Client: The target is a Toprim domain-containing protein from Mycobacteriaceae.

Target sequence: MSAQPRNSEVVLVLDADTERGRSTAHQLLQAGCRVAVSARHAAPLTRIMHGYSASQVIAIAADASDAAQLEHLISRVERRFGHAVDRIVTTDGVAHRLALAS

Starting binder: PSKEEQLEKLLKELAKLAKEELKKDPSIKDLVDDINDVILEAFALLAVYGFKAGAKHFEEGAKGIKKQNPKYKEQPKIQKAFKEIIDLGHQ

Folding the sequences together gives this model.
């Protein structure tokens, strides 16, 4: 059985206003992960947040293609959950690693 | 005014208050960022799912803000504004 996972992870899902991003976020939430979802606007993220506690899901409006906004987004997520972001997930499979790599 | 309108008004007032307090004390920027994020989340839920969803989310988010931002204890006007919103949600 996979020891991956899991319930304690903090995952940031970028472009969560897309069908794939929303589906990914819901799978992670159902697995018990703490999930931050981001898109340029917060309104489309309400379907992800609804039904989960604010301690498990947060939504932050940001333009993640802007490196400074991405770094600020990550710091806000880490503060809200009190835990480092373990993974960043995008809908195109390319991780935005600029803030994490430097 | 409806509970929805009252919540919307109080959330807007908190956002304005947080911005004003940030001008006086830049060291609370992290607190203000977290407040604005929770306000945005609560406002969006209020608009789509109504008063109870917005109010519950704000109260849950407020617990996290207080836990993760020690400077909250030094901000009595913000504390009062939080209490007003949470009390409304309990009515």
């Amino acid at each position: 059985m996979s020891a991956q996972p899991r319930n304690s992870e903090v995952v940031l899902v970028l472009d969560a206003d897309t069908e794939r991003g929303r589906s990914t976020a819901h799978q992670l939430l159902q697995a018990g992960c703490r999930v931050a979802v981001s898109a340029r606007h917060a309104a489309p993220l309400t379907r992800i947040m609804h039904g989960y506690s604010a301690s498990q899901v947060i939504a932050i409006a940001a333009d993640a293609s802007d490196a400074a906004q991405l770094e600020h987004l990550i710091s806000r997520v880490e503060r809200r959950f009190g835990h480092a972001v373990d993974r960043i997930v995008t809908t195109d499979g390319v991780a935005h690693r600029l803030a994490l790599a430097s | 005014p409806s509970k929805e309108e009252q919540l919307e008004k109080l959330l807007k007032e908190l956002a304005k208050l947080a911005k004003e307090e940030l001008k006086k004390d830049p060291s609370i920027k992290d607190l203000v960022d977290d407040i604005n994020d929770v306000i945005l989340e609560a406002f969006a839920l209020l608009a789509v799912y109504g008063f109870k969803a917005g109010a519950k989310h704000f109260e849950e988010g407020a617990k996290g803000i207080k836990k993760q931002n020690p400077k909250y204890k030094e901000q009595p006007k913000i504390q009062k504004a939080f209490k007003e919103i949470i009390d409304l949600g309990h009515q």

Consultant: The structures, and every verdict on whether a mutation strengthens binding, weakens it or leaves it alone, are computed rather than measured.

Client: What does D34E, in the binder's second helix, do?

Consultant: It brings a large predicted loss. Asp34 rests against the target's Arg79 and forms a salt bridge with it, while the variant cannot be placed reliably on the target. Glutamate keeps the charge but adds a methylene, so length may matter here.

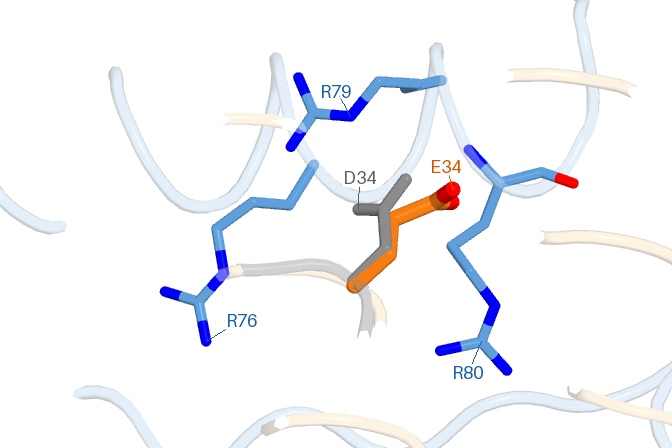
D34E laid onto the parent's pose, with the old side chain gray, the new one orange, and target Arg76, Arg79 and Arg80 blue. Throughout, dashed lines are the polar contacts of just the one model drawn; only those that persist from model to model count as bonds in the text.

Client: And Y49M, further along that helix?

Consultant: It ranks far lower than the parent, meaning the best design so far. Tyr49 lies against the target's Thr46 and His50, and with methionine no dependable binding pose emerges. A flexible chain is probably a poor substitute for the broad aromatic ring.

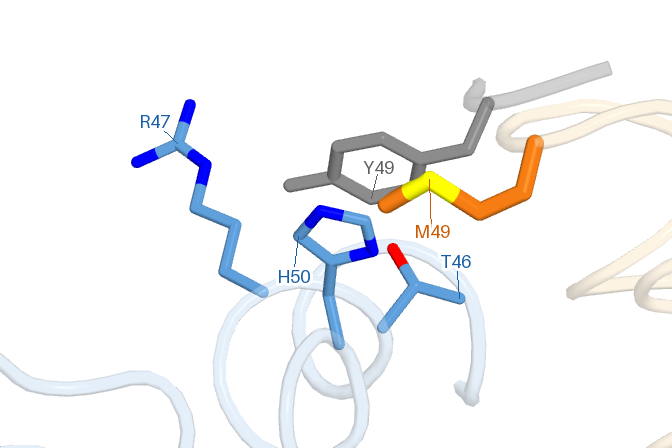
Y49M beside target Thr46, Arg47 and His50.

Client: How does E60K fare, in the third helix?

Consultant: It ranks lower. Glu60 touches the target's Ser53 and Ala54 and hydrogen-bonds to the Ala54 backbone. Lysine keeps only a touch on Ala54, and the binder's Leu45 loses target Thr46. The missing hydrogen bond is a plausible cause.

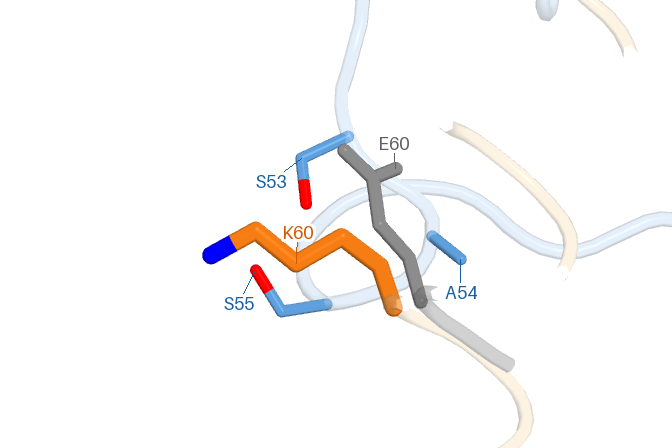
E60K with target Ser53, Ala54 and Ser55.

Client: What about an uncharged residue there, E60M?

Consultant: The predicted loss is large. Where glutamate holds the target's loop, methionine leaves the whole placement uncertain. Since lysine costs less, charge alone cannot explain this; the position may also prefer a polar side chain.

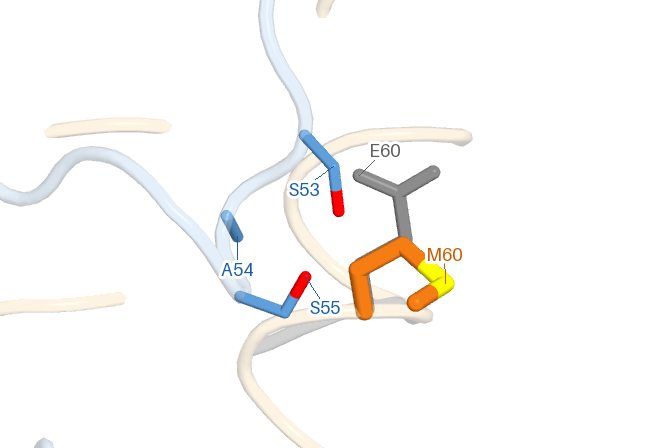
E60M near target Ser53, Ala54 and Ser55.

Client: Back in the second helix, what happens with D37A?

Consultant: This variant falls far below the parent. Asp37 sits against the target's Ile60 and pairs with its Arg76. Alanine cannot form that salt bridge, which may be why no convincing complex is predicted.

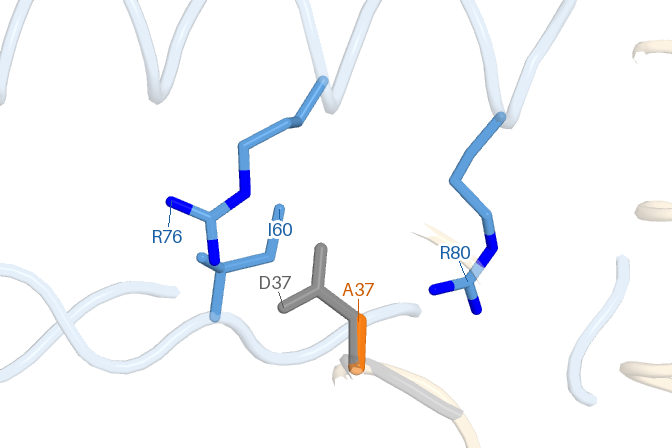
D37A superimposed on the parent's pose, with target Ile60, Arg76 and Arg80.

Client: And H57V, in the third helix?

Consultant: A large predicted loss. His57 contacts the target's Ala54, whereas the valine variant has no trustworthy pose. Valine is short and beta-branched, so it may both lack reach and suit the helix poorly.

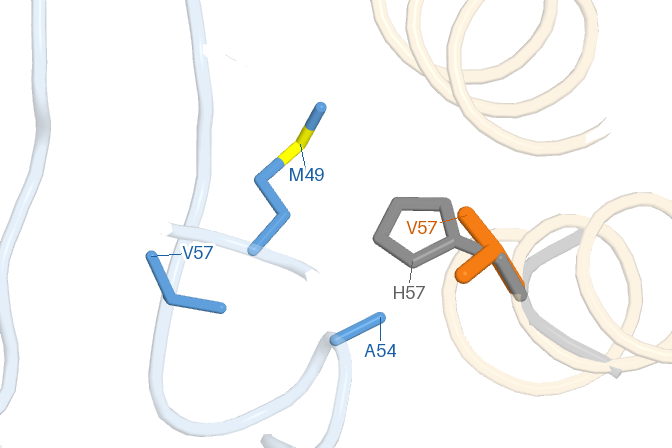
H57V overlaid on the parent's pose, with target Met49, Ala54 and Val57.

Client: What comes of K66E, in the same helix?

Consultant: It gives a predicted gain and becomes the parent. Neither lysine nor glutamate here touches the target steadily. Elsewhere, the binder's Glu60 gains a hydrogen bond to target Ser53, and its Gln68 loses contact with target Arg79. A more negative binder might suit this arginine-rich site, but the contacts do not settle the reason.

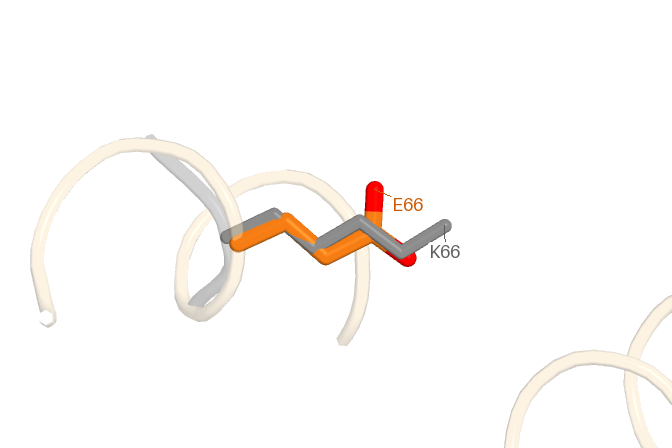
K66E, with no target residue near enough to draw.

Client: With Glu66 in place, what does D33E do?

Consultant: It ranks higher and is carried forward. Asp33, in the second helix, hydrogen-bonds to the target's His72. Glutamate keeps that bond and adds a salt bridge to target Arg79, while the binder's Asp34 gains contact with target Arg80. The extra length apparently lets the acid reach both the histidine and the arginine.

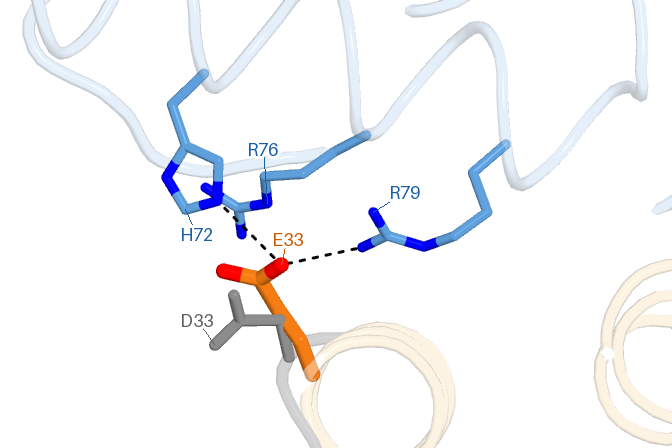
D33E among target His72, Arg76 and Arg79.

Client: And the same swap a turn earlier, D30E?

Consultant: The ranking is essentially unchanged, so Asp30 stays. Either acid lies against the target's Arg79 and forms a salt bridge with it, suggesting that this position accommodates both lengths.

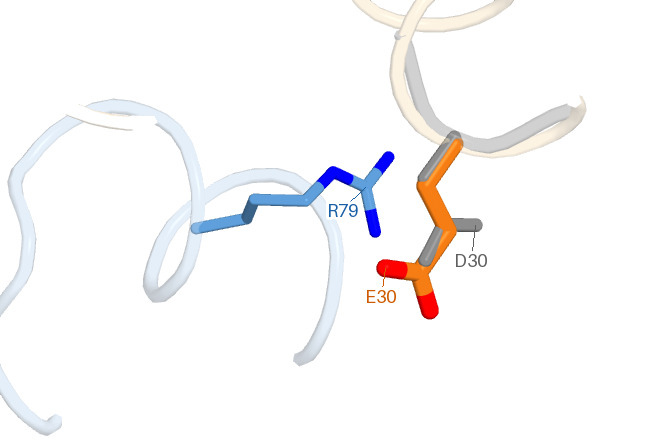
D30E next to target Arg79.

Client: How does D34E behave in the current parent?

Consultant: It again ranks far lower. Asp34 now touches the target's Arg80 as well as bridging to Arg79, and glutamate again leaves the binding mode unresolved. Lengthening an acid evidently has different consequences on neighboring turns of the same helix.

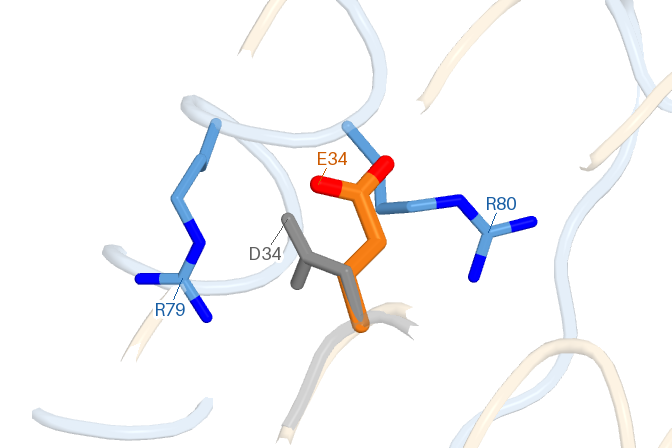
D34E laid onto the parent's pose, with target Arg79 and Arg80.

Client: What is the result for D37L?

Consultant: A heavy predicted loss. Leucine cannot reproduce the salt bridge from Asp37 to the target's Arg76, and the variant finds no reliable placement. With both a small and a larger hydrophobic residue faring badly, the carboxylate is probably what counts.

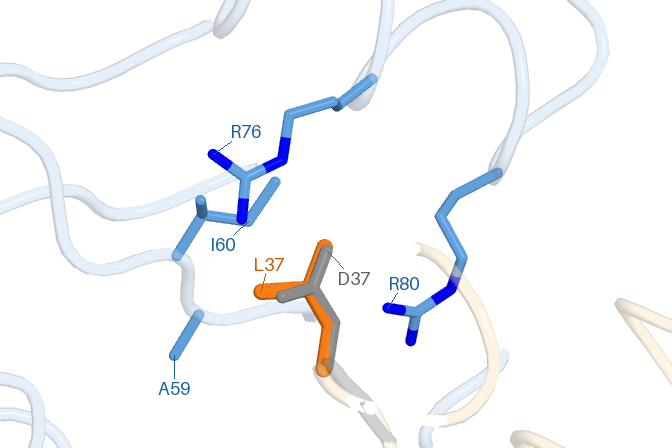
D37L overlaid on the parent's pose, with target Ala59, Ile60, Arg76 and Arg80.

Client: And Y49L?

Consultant: That ranks far lower too. Tyrosine spans the target's Thr46 and His50, but leucine retains only His50. Taken with methionine, this suggests that hydrophobicity is insufficient, and that the ring's shape or its hydroxyl matters.

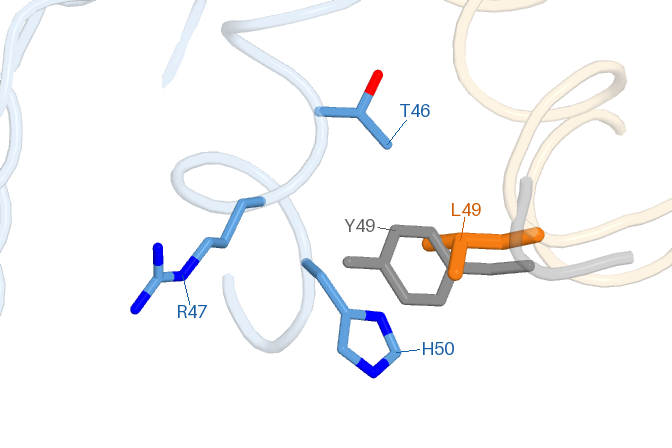
Y49L facing target Thr46, Arg47 and His50.

Client: Next door, what does V48Y do?

Consultant: It comes out level with the parent, which keeps valine. Val48 only grazes the target's Thr46, and tyrosine brushes Ala43 and Thr46 just as lightly. The binder's Gln68 also picks up target Gly82. The added bulk seems to find little to grip.

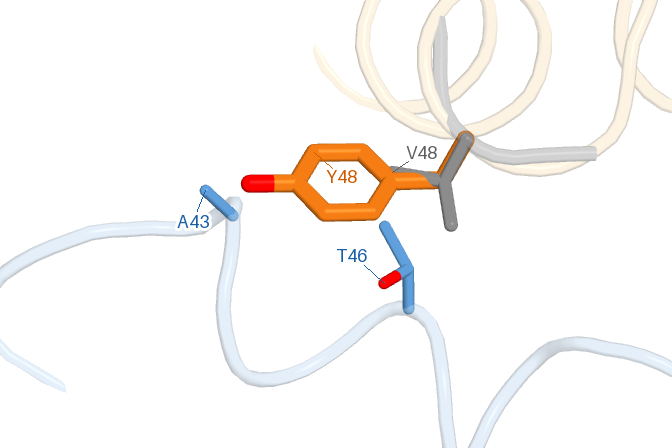
V48Y alongside target Ala43 and Thr46.

Client: How about D34L?

Consultant: The variant drops far down the ranking. Asp34's contacts with the target's Arg79 and Arg80 give way to an uncertain pose. Leucine branches like aspartate but lacks its charge, while glutamate has the charge but more length, so this position appears to need a short acid.

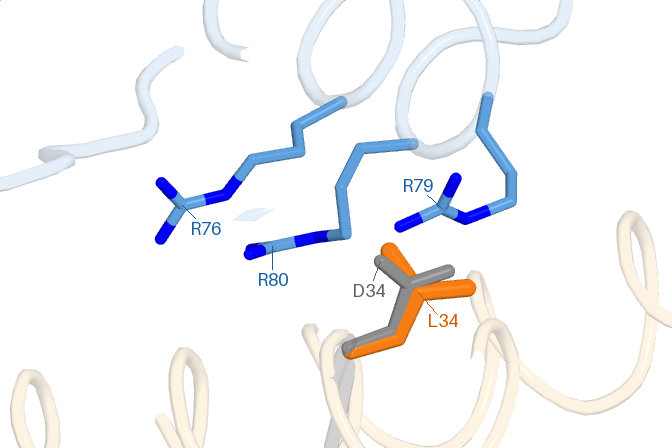
D34L superimposed on the parent's pose, with target Arg76, Arg79 and Arg80.

Client: What happens with H57R?

Consultant: It earns a predicted gain and joins the parent. Histidine touches only the target's Ala54. Arginine extends across target Met49, Ala54 and Val57, and hydrogen-bonds to the backbone of Tyr52 and Val57. Its long stem and hydrogen-donating tip suit hydrophobic side chains mixed with backbone carbonyls, which seemingly outweighs the nearby positive charge of target Arg80. Elsewhere, the binder's Ala44 gains target Ala42, while its Glu41 and Glu60 lose packing against target Ile58 and Ala54, respectively.

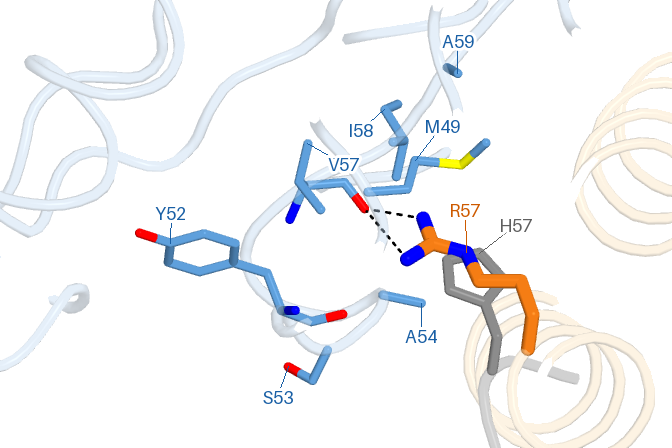
H57R with target Met49, Tyr52, Ala54, Val57 and their neighbors.

Client: From there, what does R57T do?

Consultant: It produces a large predicted loss. Threonine only skims the target's Met49 and Ala54, and arginine's backbone hydrogen bonds disappear. New contacts from the binder's Glu33 to target Arg76, and from its Glu60 to target Ala54, do not compensate. Polarity without reach seems inadequate.

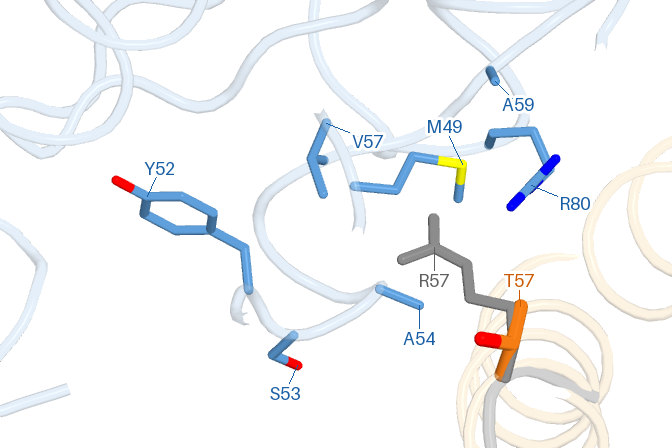
R57T near target Met49, Tyr52, Ala54, Val57 and Arg80.

Client: And L45F, in the second helix?

Consultant: It ranks below the parent. Like leucine, phenylalanine meets the target's Thr46, Met49 and His50, but other binder residues lose contacts: Glu41 with target Met49, Val48 with target Thr46, and Arg57 its packing on target Val57. The larger ring may hold its neighbors away from the surface.

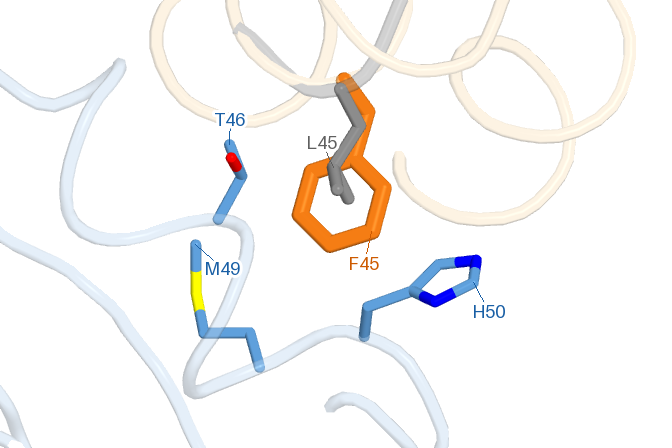
L45F beside target Thr46, Met49 and His50.

Client: What does Q68F do, in the third helix?

Consultant: It makes no appreciable predicted difference, and glutamine stays. Gln68 lightly brushes the target from Arg79 to Gly82. Phenylalanine settles against target Phe81 and Gly82, and the binder's Glu33 gains target Arg76. Firmer contact does not always improve a ranking.

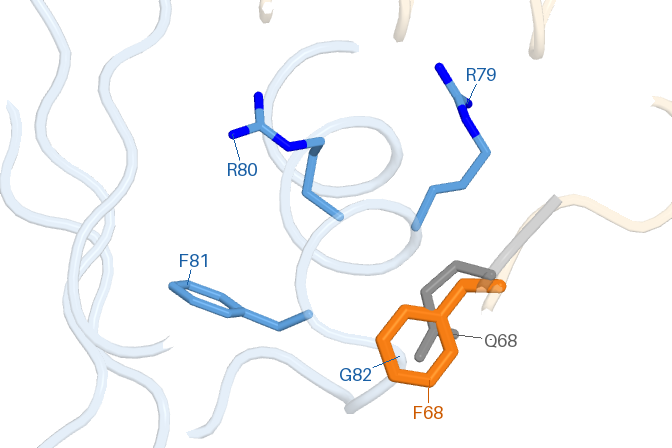
Q68F with target Arg79, Arg80, Phe81 and Gly82.

Client: And R57V?

Consultant: It ranks far lower. Of arginine's network, valine retains just a faint touch on the target's Met49, and the binder's Val48 loses target Thr46. As with H57V and R57T, a short, branched side chain seems unable to span the gap.

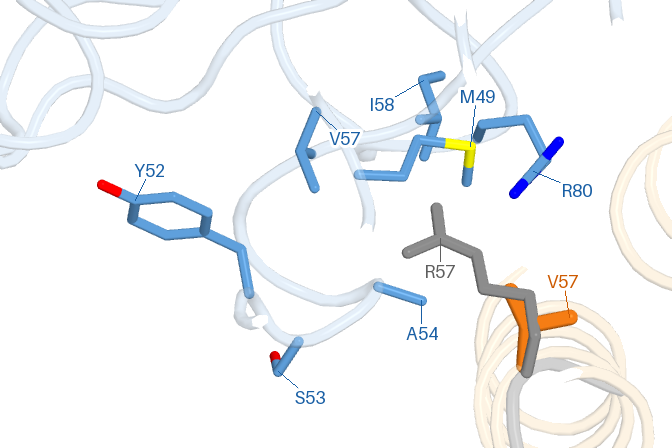
R57V among target Met49, Tyr52, Ala54, Val57 and Arg80.

Client: Which design is best overall?

Consultant: The one carrying D33E+H57R+K66E. It ranks far higher than the start, and its interface is predicted with confidence.

Its sequence: PSKEEQLEKLLKELAKLAKEELKKDPSIKDLVEDINDVILEAFALLAVYGFKAGAKRFEEGAKGIEKQNPKYKEQPKIQKAFKEIIDLGHQ

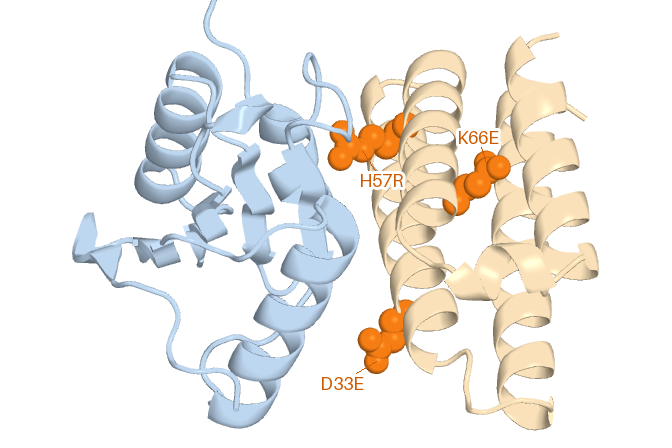
The final complex, with the target pale blue, the binder pale orange and the side chains of D33E+H57R+K66E as orange spheres.

Client: So what does this target want from a binder?

Consultant: The predictions favor acids along the second helix, facing the target's Arg76, Arg79 and Arg80. Binder position 30 takes either acid, 33 prefers glutamate, and 34 and 37 do best as aspartate among the residues tried. The binder's Glu41 bridges to target Arg80 and bonds to the Ala59 backbone, though no variant tests it.

Further along, they favor closely fitted packing: binder Leu45 against target Thr46, Met49 and His50, and binder Tyr49 across Thr46 and His50. On the third helix, they favor a long hydrogen-bond donor, Arg57, reaching the target's backbone, with Glu60 holding the target's Ser53–Ala54 loop. The binder's Glu66 helps without steady contact, while aromatics at 48 and 68 are tolerated but add nothing evident.

They weigh against removing the acids at binder positions 34, 37 or 60, lengthening Asp34, enlarging Leu45 to phenylalanine, trading Tyr49 for a nonaromatic hydrophobic residue, and putting a short, branched side chain at 57.